Q: The target is a HicB-like antitoxin domain-containing protein from an unclassified Candidatus Peregrinibacteria, and the binder is a nanobody, with each chain numbered sequentially.
Target sequence: METPTLIGRRLFVDFTLPYLLYIDKILMFKIFTMKTIQFTVYIEQDEDGMFVGSIPAVPSCHAEGKTQAGMMKNLEEVLELCLRNVNKKEVMRTKFIGIQNLELSNA
Starting nanobody sequence: QVQLVESGGGLVQVGGSLRLSCVVSGSVRRMPLMGWYRQAPGKRREMVADILSNGLAAYAGSVKGRFTISRDNAKKTSYLQMNNVKPEDTGVYYCRLLSSGEYWGQGTQVTVSS

Modelled complex:
Amino acid sequence: METPTLIGRRLFVDFTLPYLLYIDKILMFKIFTMKTIQFTVYIEQDEDGMFVGSIPAVPSCHAEGKTQAGMMKNLEEVLELCLRNVNKKEVMRTKFIGIQNLELSNA
Amino acid sequence: QVQLVESGGGLVQVGGSLRLSCVVSGSVRRMPLMGWYRQAPGKRREMVADILSNGLAAYAGSVKGRFTISRDNAKKTSYLQMNNVKPEDTGVYYCRLLSSGEYWGQGTQVTVSS
């Protein structure tokens, strides 16, 4: 064995430049997440290929779009209108736990 | 092709009433949000009223209590009932539909005279 043990197996990477970008990302993430309210969106695609989204926690809050991203953008505008007439404290009283299927057999 | 056609605009005296209609034609499966906007000369187009498919409505503060938005989903039509109109209500009124995309009518003129 002529090859000495290489320190290269423990590669030390200089993170000086990424460190500055990393700090900025953490600060931006922290600022934005402190001011957001999250809603669960139930997304379907109908027989015409249209994406349809609804927010179960907010009554009658739904939108559609030719793409999922377009539907989500439309849904944000609809949601803002829905929330003008709803007590946000009451909407936030429920917690999303999950989705399950209920199967109904033909006799 | 989706088209929005406004009607019912015209001249109305201060304190009077006017009803605008907007009919949606073309292939539209869902109409989650319809609205009315207006633009006075030299000003930006502003929201007047919005209505969801279930009838939930919202209004600009300047028209609240005087204007009523409604819709007939079977006829694909929205209505704006304008009561107790004021000179500042003068402008071109546009119907808006948010469906798979954003659609606008060509506008109908409302002129409030003293």
Everything said here about structure or binding is a structure model's prediction, and no experiment has tested it. The first candidate pairs R30K in CDR1 with L98Y in CDR3. In the template, Arg30 forms salt bridges with the target's Asp46 and Glu64 and packs against Val52, while Leu98 rests on Asn74 and Glu77. Does the double variant enhance binding of the binder to the target?

A: No, it is predicted to reduce binding, so the template is unchanged. Neither Lys30 nor Tyr98 settles into a position the model is sure of, so no new contacts can be read. Lysine keeps arginine's positive charge, so charge alone does not explain the drop, and the two edits cannot be separated.

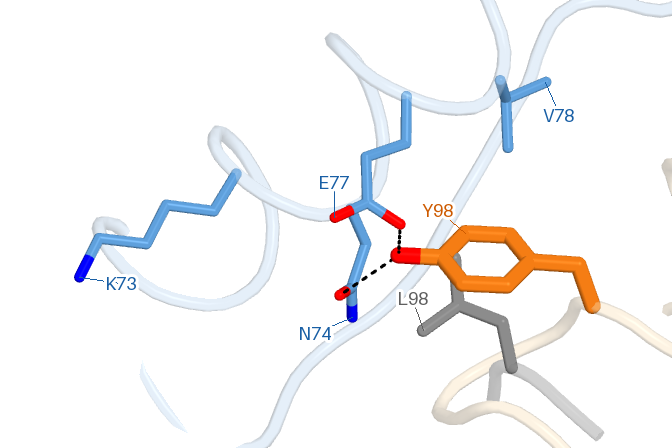
L98Y, with the old side chain in gray, the new one in orange and target residues Asn74, Glu77 and Val78 in blue. Only one of the repeated predictions is pictured each time, with dashes for its possible hydrogen bonds; the description keeps to bonds found in a majority of the models.

Q: Next is L56N in CDR2. Leu56 makes only slight contact with the target's Cys82 and Asn85. What does L56N do to the binder's affinity for the target?

A: Nothing meaningful; predicted affinity holds steady, and the template stays as it was. Asn56 keeps a faint touch on Asn85 and loses the one on Cys82. Leu56 had little contact to lose, which probably explains why a polar side chain is tolerated.

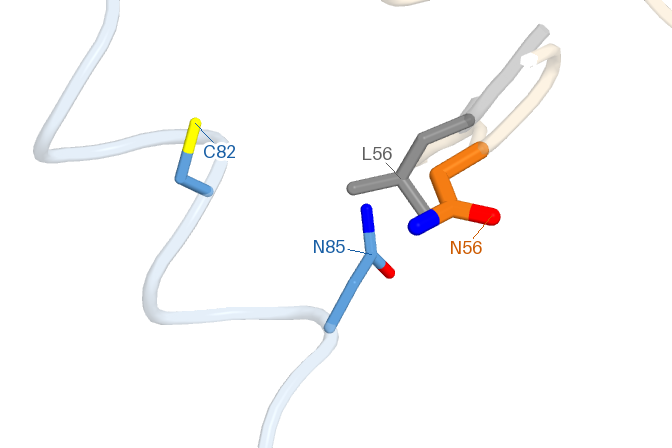
L56N beside target residues Cys82 and Asn85.

Q: The next edit is P32Y in CDR1. Pro32 sits against His62 and Ala63 on a target strand. In which direction does P32Y push binding?

A: Upward, and by a large predicted margin, so P32Y joins the template. Tyr32 still covers His62 and Ala63, and adds both packing and a hydrogen bond to Glu64. Nearby, Arg29 gains a salt bridge with Glu64 and packing on Met50, while Arg30 gives up its salt bridge with Asp46 and its packing on Val52 and Glu64. A likely reason for the gain is that tyrosine offers a broad aromatic ring plus a polar hydroxyl, where proline has only a small nonpolar ring.

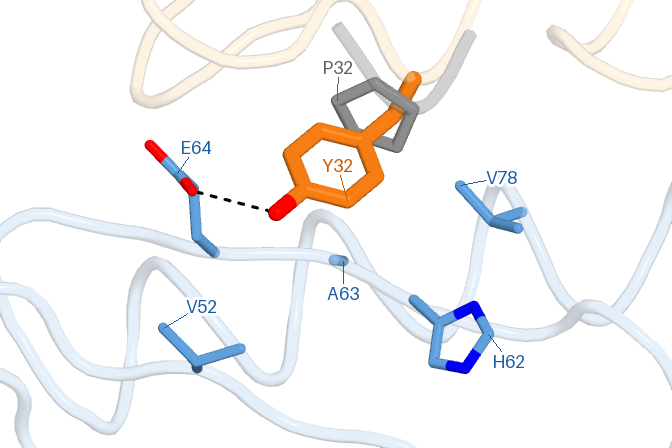
P32Y beside target residues His62, Ala63 and Glu64.

Q: With Tyr32 in the template, L56N comes up again. Leu56 now packs against Asn85. Does the L56N variant enhance binding this time?

A: No, predicted binding is unaltered, and the template is kept. Asn56 lightly touches Leu81, Cys82 and Asn85, while the binder's Leu52 swaps its packing on Val78 for packing on Cys82. These are small exchanges, in keeping with a position that carries little of the interface.

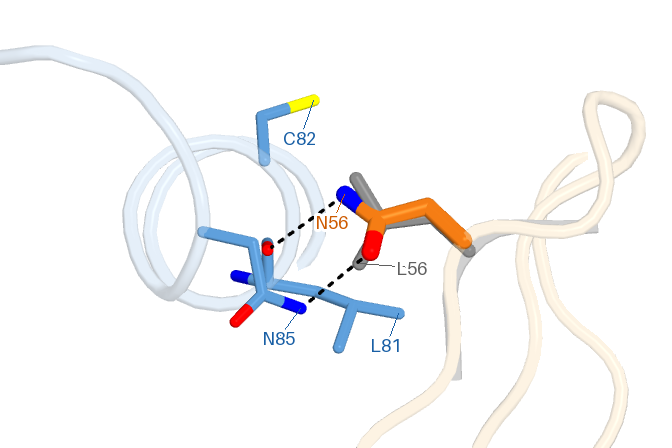
L56N on the Tyr32 template, beside target residues Leu81, Cys82 and Asn85.

Q: This candidate combines R29K in CDR1 with L98V in CDR3. Arg29 forms salt bridges with Asp46, Asp48 and Glu64 and packs on Met50; Leu98 packs on Asn74. What does the pair do to the binder's affinity?

A: Lowers it sharply, by prediction, so neither edit is kept. The model cannot place Lys29 or Val98 with confidence. Lysine is also positively charged, so a simple loss of charge is not the answer, and the contacts do not show which edit does the harm.

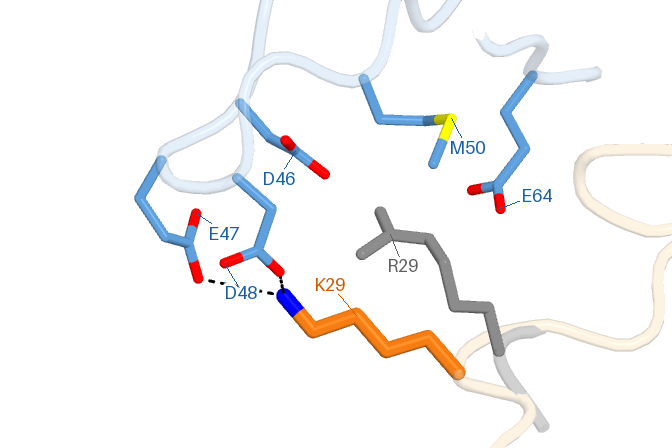
R29K beside target residues Asp46, Asp48, Met50 and Glu64.

Q: Now D50Q in CDR2. Asp50 packs on Leu81 but lies close to Glu77, which has the same negative charge. In which direction does D50Q push binding?

A: Downward, and far, in the model's ranking; Asp50 stays. One might expect relief from removing a negative charge near Glu77, but the prediction goes the other way. Gln50 has no reliable position, so the contacts leave the result unexplained.

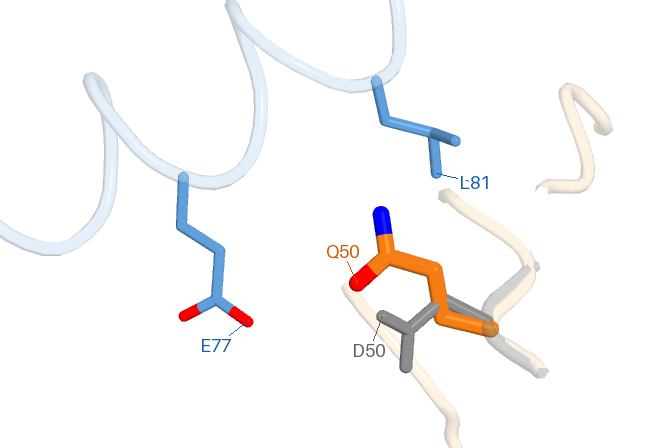
D50Q, laid onto the earlier design's pose, beside target residues Glu77 and Leu81.

Q: The next edit is L33I in CDR1. Leu33 packs on Glu77, on a target helix. Does the L33I variant enhance binding of the binder to the target?

A: Yes, it is predicted to enhance binding, and L33I is carried forward with P32Y. Ile33 packs on Val78 and Leu81 as well as Glu77, while Leu52 trades Val78 for Cys82. Isoleucine is as nonpolar as leucine but shaped differently, and the gain probably reflects its broader contact with the helix's nonpolar side chains.

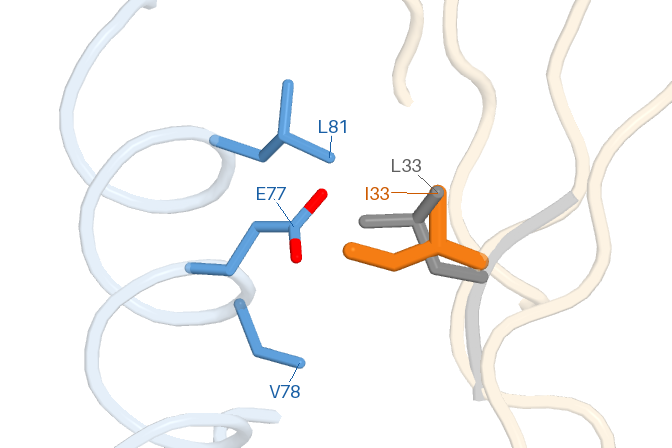
L33I beside target residues Glu77, Val78 and Leu81.

Q: This candidate carries Y32M in CDR1 and S99F in CDR3. Tyr32 packs on His62, Ala63 and Glu64 and hydrogen-bonds to Glu64; Ser99 only grazes Glu64 and Asn74. What do the two edits do to affinity?

A: They lower it greatly, by prediction, and the template stands. Met32 packs on Ala63, Asn74 and Val78, losing His62 and everything Tyr32 had with Glu64. Phe99 makes the same faint touches as Ser99, and Ser100 no longer packs on Glu64. Losing the hydrogen bond to Glu64 may contribute, but the pair does not reveal each edit's share.

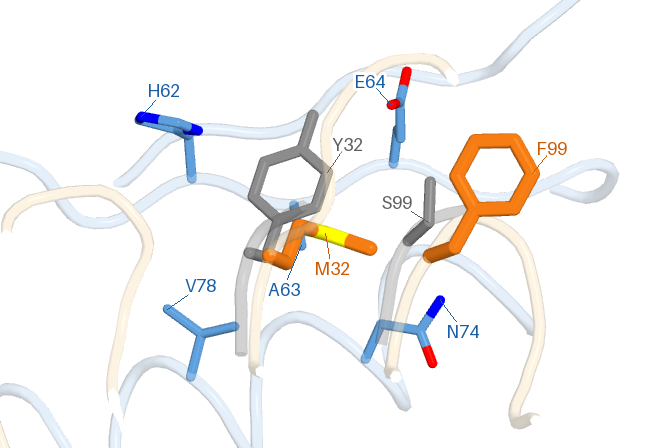
Y32M and S99F beside target residues His62, Ala63, Glu64, Asn74 and Val78.

Q: Next, L52P in CDR2 comes with L98V in CDR3. Leu52 packs on Leu81 and Cys82, and Leu98 on Asn74. In which direction does this pair push binding?

A: Downward again, and strongly, in the prediction; both leucines remain. Pro52 makes only slight contact with Leu81, Val98 still packs on Asn74, and the binder's Asn54 loses its hydrogen bond to Ser60. Proline's smaller nonpolar surface could account for the weaker contact at position 52, though the pairing leaves the blame undivided.

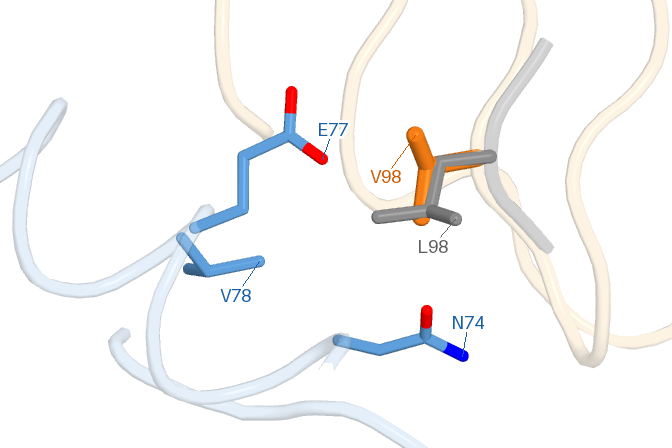
L98V beside target residues Asn74, Glu77 and Val78.

Q: The next candidate has A57S in CDR2 and L98D in CDR3. Ala57 barely reaches Asn85, while Leu98 packs on Asn74. Does this double variant enhance binding?

A: No, it is predicted to reduce binding severely, and the template does not change. Neither new side chain is placed with confidence. Aspartate would bring a negative charge into the neighborhood of Glu77, a plausible source of repulsion, but A57S came along and its effect is unknown.

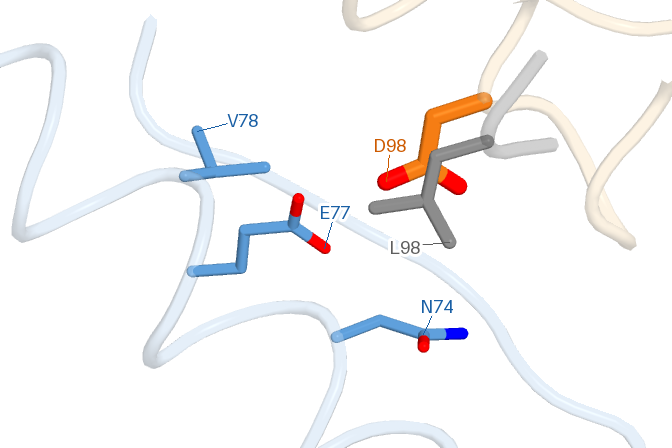
L98D beside target residues Asn74, Glu77 and Val78.

Q: L56N returns, now on the template with Tyr32 and Ile33. Leu56 has light contact with Leu81, Cys82 and Asn85. What does the edit do to the binder's affinity here?

A: Nothing meaningful; affinity is again predicted to hold steady, and Leu56 stays. Asn56 keeps the light touches on Cys82 and Asn85 but not Leu81, and Asn54 loses its hydrogen bond to Ser60. Once more, the likeliest reading is that side chain 56 matters little.

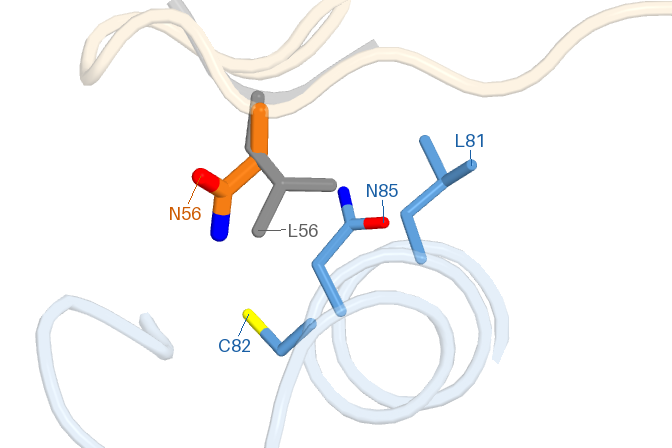
L56N on the Tyr32 and Ile33 template, beside target residues Leu81, Cys82 and Asn85.

Q: Now Y32L, alone. Tyr32 still packs on His62, Ala63 and Glu64, with its hydrogen bond to Glu64. In which direction does Y32L push binding?

A: Downward, according to the prediction, so Tyr32 is kept. Leu32 packs on Ala63 and Val78 but loses His62 and Glu64, while Leu98 gains packing on Glu77. Here position 32 is tested by itself, and the likely cause is that leucine's nonpolar side chain cannot replace the hydrogen bond to Glu64.

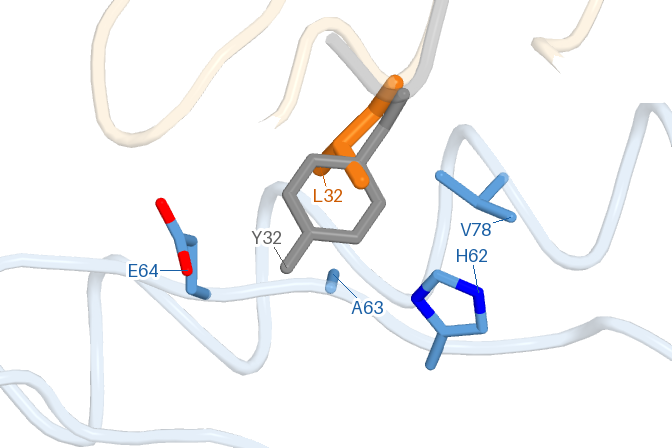
Y32L beside target residues His62, Ala63, Glu64 and Val78.

Q: Position 56 gets a different edit, L56K. Leu56 lightly touches Leu81, Cys82 and Asn85. Does the L56K variant enhance binding?

A: No, predicted binding is unaltered, and the template holds. That is despite new contacts: Lys56 hydrogen-bonds to the backbone of Cys82 and Arg84 and packs on Cys82, and Leu98 gains packing on Glu77. Placing a positive charge near Arg84 may offset the benefit, but the contacts do not settle it.

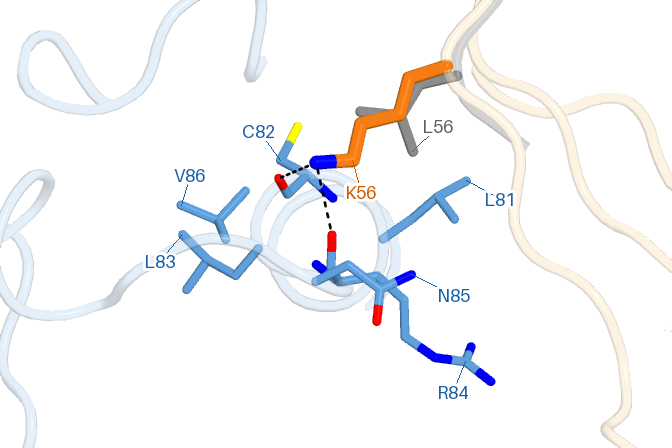
L56K beside target residues Leu81, Cys82, Arg84 and Asn85.

Q: The next candidate joins two CDR2 edits, S53D and A58G. Ser53 has no steady contact with the target, and Ala58 packs on Arg84. What do they do to the binder's affinity?

A: They raise it, by prediction, and both enter the template beside Tyr32 and Ile33. Asp53 has no steady contact either, and Gly58 only brushes Arg84. The notable change is at Asp50, which gains a salt bridge with Arg84. That pairing of opposite charges may underlie the gain, but the credit cannot be divided between the edits.

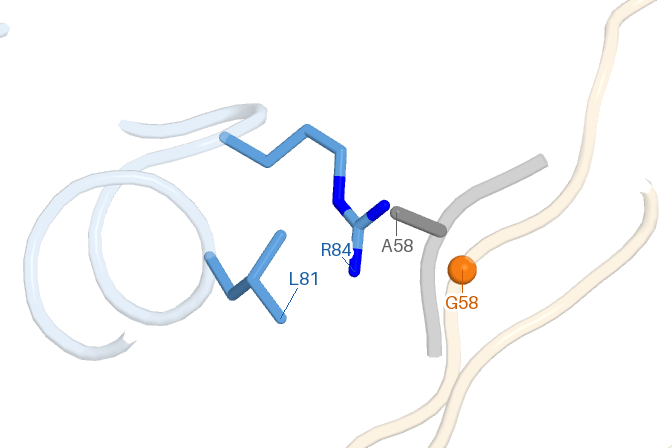
A58G beside target residues Leu81 and Arg84.

Q: L52I follows, again in CDR2. Leu52 packs on Leu81 and Cys82. In which direction does L52I push binding?

A: Nowhere; it is predicted to stay put, and Leu52 remains. Ile52 packs on Leu81 but not Cys82, while Asp53 picks up a hydrogen bond to His62. The loss and the gain may roughly cancel, with a nonpolar side chain of equal size still in place.

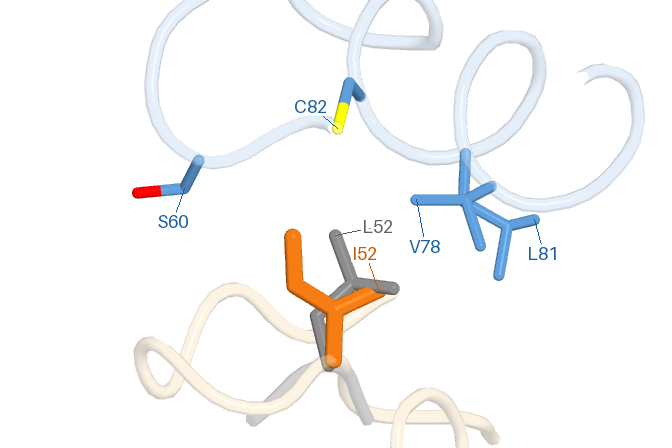
L52I beside target residues Ser60, Val78, Leu81 and Cys82.

Q: The same position now takes an aromatic ring, L52F. Leu52 has the same contacts as before, with Leu81 and Cys82. Does the L52F variant enhance binding?

A: No, it is predicted to reduce binding heavily, so the template is retained. Phe52 actually packs on more of the helix, covering Val78, Leu81 and Cys82, but Asn54 loses its packing on Ser60. Phenylalanine is bulkier than leucine or isoleucine, and may fit only at its neighbors' expense.

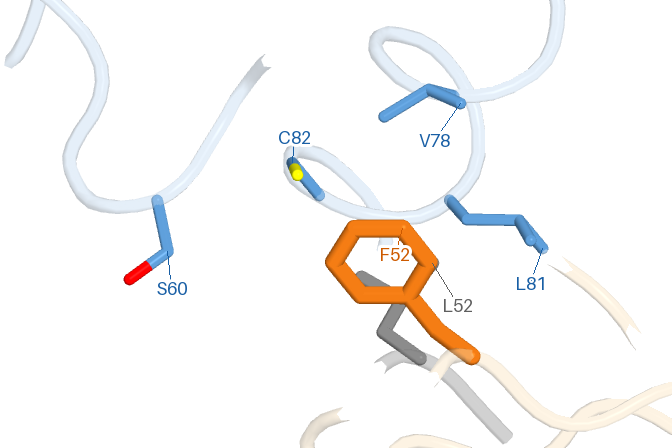
L52F beside target residues Ser60, Val78, Leu81 and Cys82.

Q: Next is S99L in CDR3. Ser99 lightly touches Glu64 and Asn74. What does S99L do to the binder's affinity for the target?

A: Lowers it, again by a large predicted margin, and Ser99 stays. Leu99 has no dependable position, so there are no contacts to compare. A larger, nonpolar side chain may suit the surroundings of polar Glu64 and Asn74 poorly.

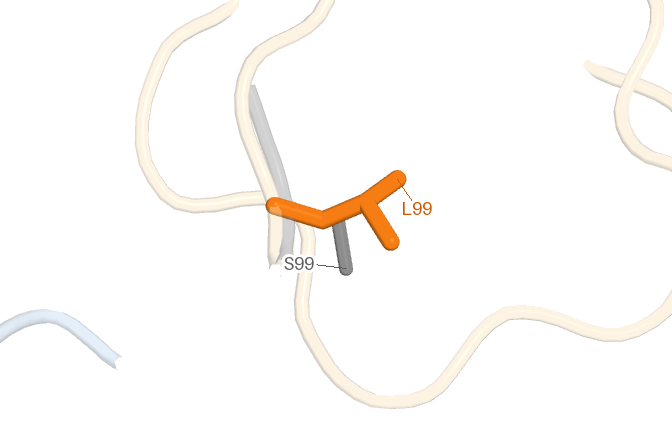
S99L, with no target residue close enough to be drawn.

Q: Which design is best overall, and how does it differ from the start?

A: It is the template carrying P32Y, L33I, S53D and A58G, predicted to bind far better than the starting nanobody.
Final nanobody sequence: QVQLVESGGGLVQVGGSLRLSCVVSGSVRRMYIMGWYRQAPGKRREMVADILDNGLAGYAGSVKGRFTISRDNAKKTSYLQMNNVKPEDTGVYYCRLLSSGEYWGQGTQVTVSS

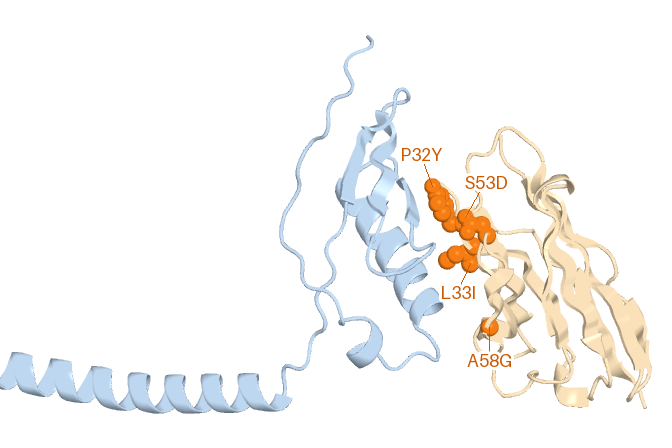
The whole final complex, with the target in pale blue, the binder in pale orange and the side chains that differ from the start as orange spheres.

Q: What, then, does this target want from a binder?

A: The predictions favor a binder that answers two surfaces: an acidic, polar one on the strands and nearby loop, and a helix with a nonpolar stretch.

For the first, they favor arginine at 29, facing Asp46, Asp48 and Glu64, and tyrosine at 32, which covers His62 and Ala63 and hydrogen-bonds to Glu64. Leucine at 32 is predicted to be worse, and methionine fell far alongside S99F. Lysine did poorly at 29 and 30, but always with a change at 98, so the preference for arginine is provisional.

For the helix, they favor isoleucine at 33 and a mid-sized nonpolar residue at 52, against Leu81 and its neighbors. Leucine and isoleucine are equivalent at 52; phenylalanine is strongly disfavored, and proline failed in a pair. Leucine at 98 looks best kept, since tyrosine, valine and aspartate all accompanied losses, though never alone.

Charge matters around the helix too. Aspartate at 50 is favored over glutamine and can pair with Arg84 in the final design, which has aspartate at 53 and glycine at 58. Arg96 forms a salt bridge with Glu77, and Asn54 hydrogen-bonds to Ser60; neither was varied, so their importance is only inferred.

At 99, the small serine is favored and leucine is best avoided. Position 56 is permissive: leucine, asparagine and lysine rank alike, so effort is better spent elsewhere. New contacts alone are a poor guide, as L56K and L52F both show.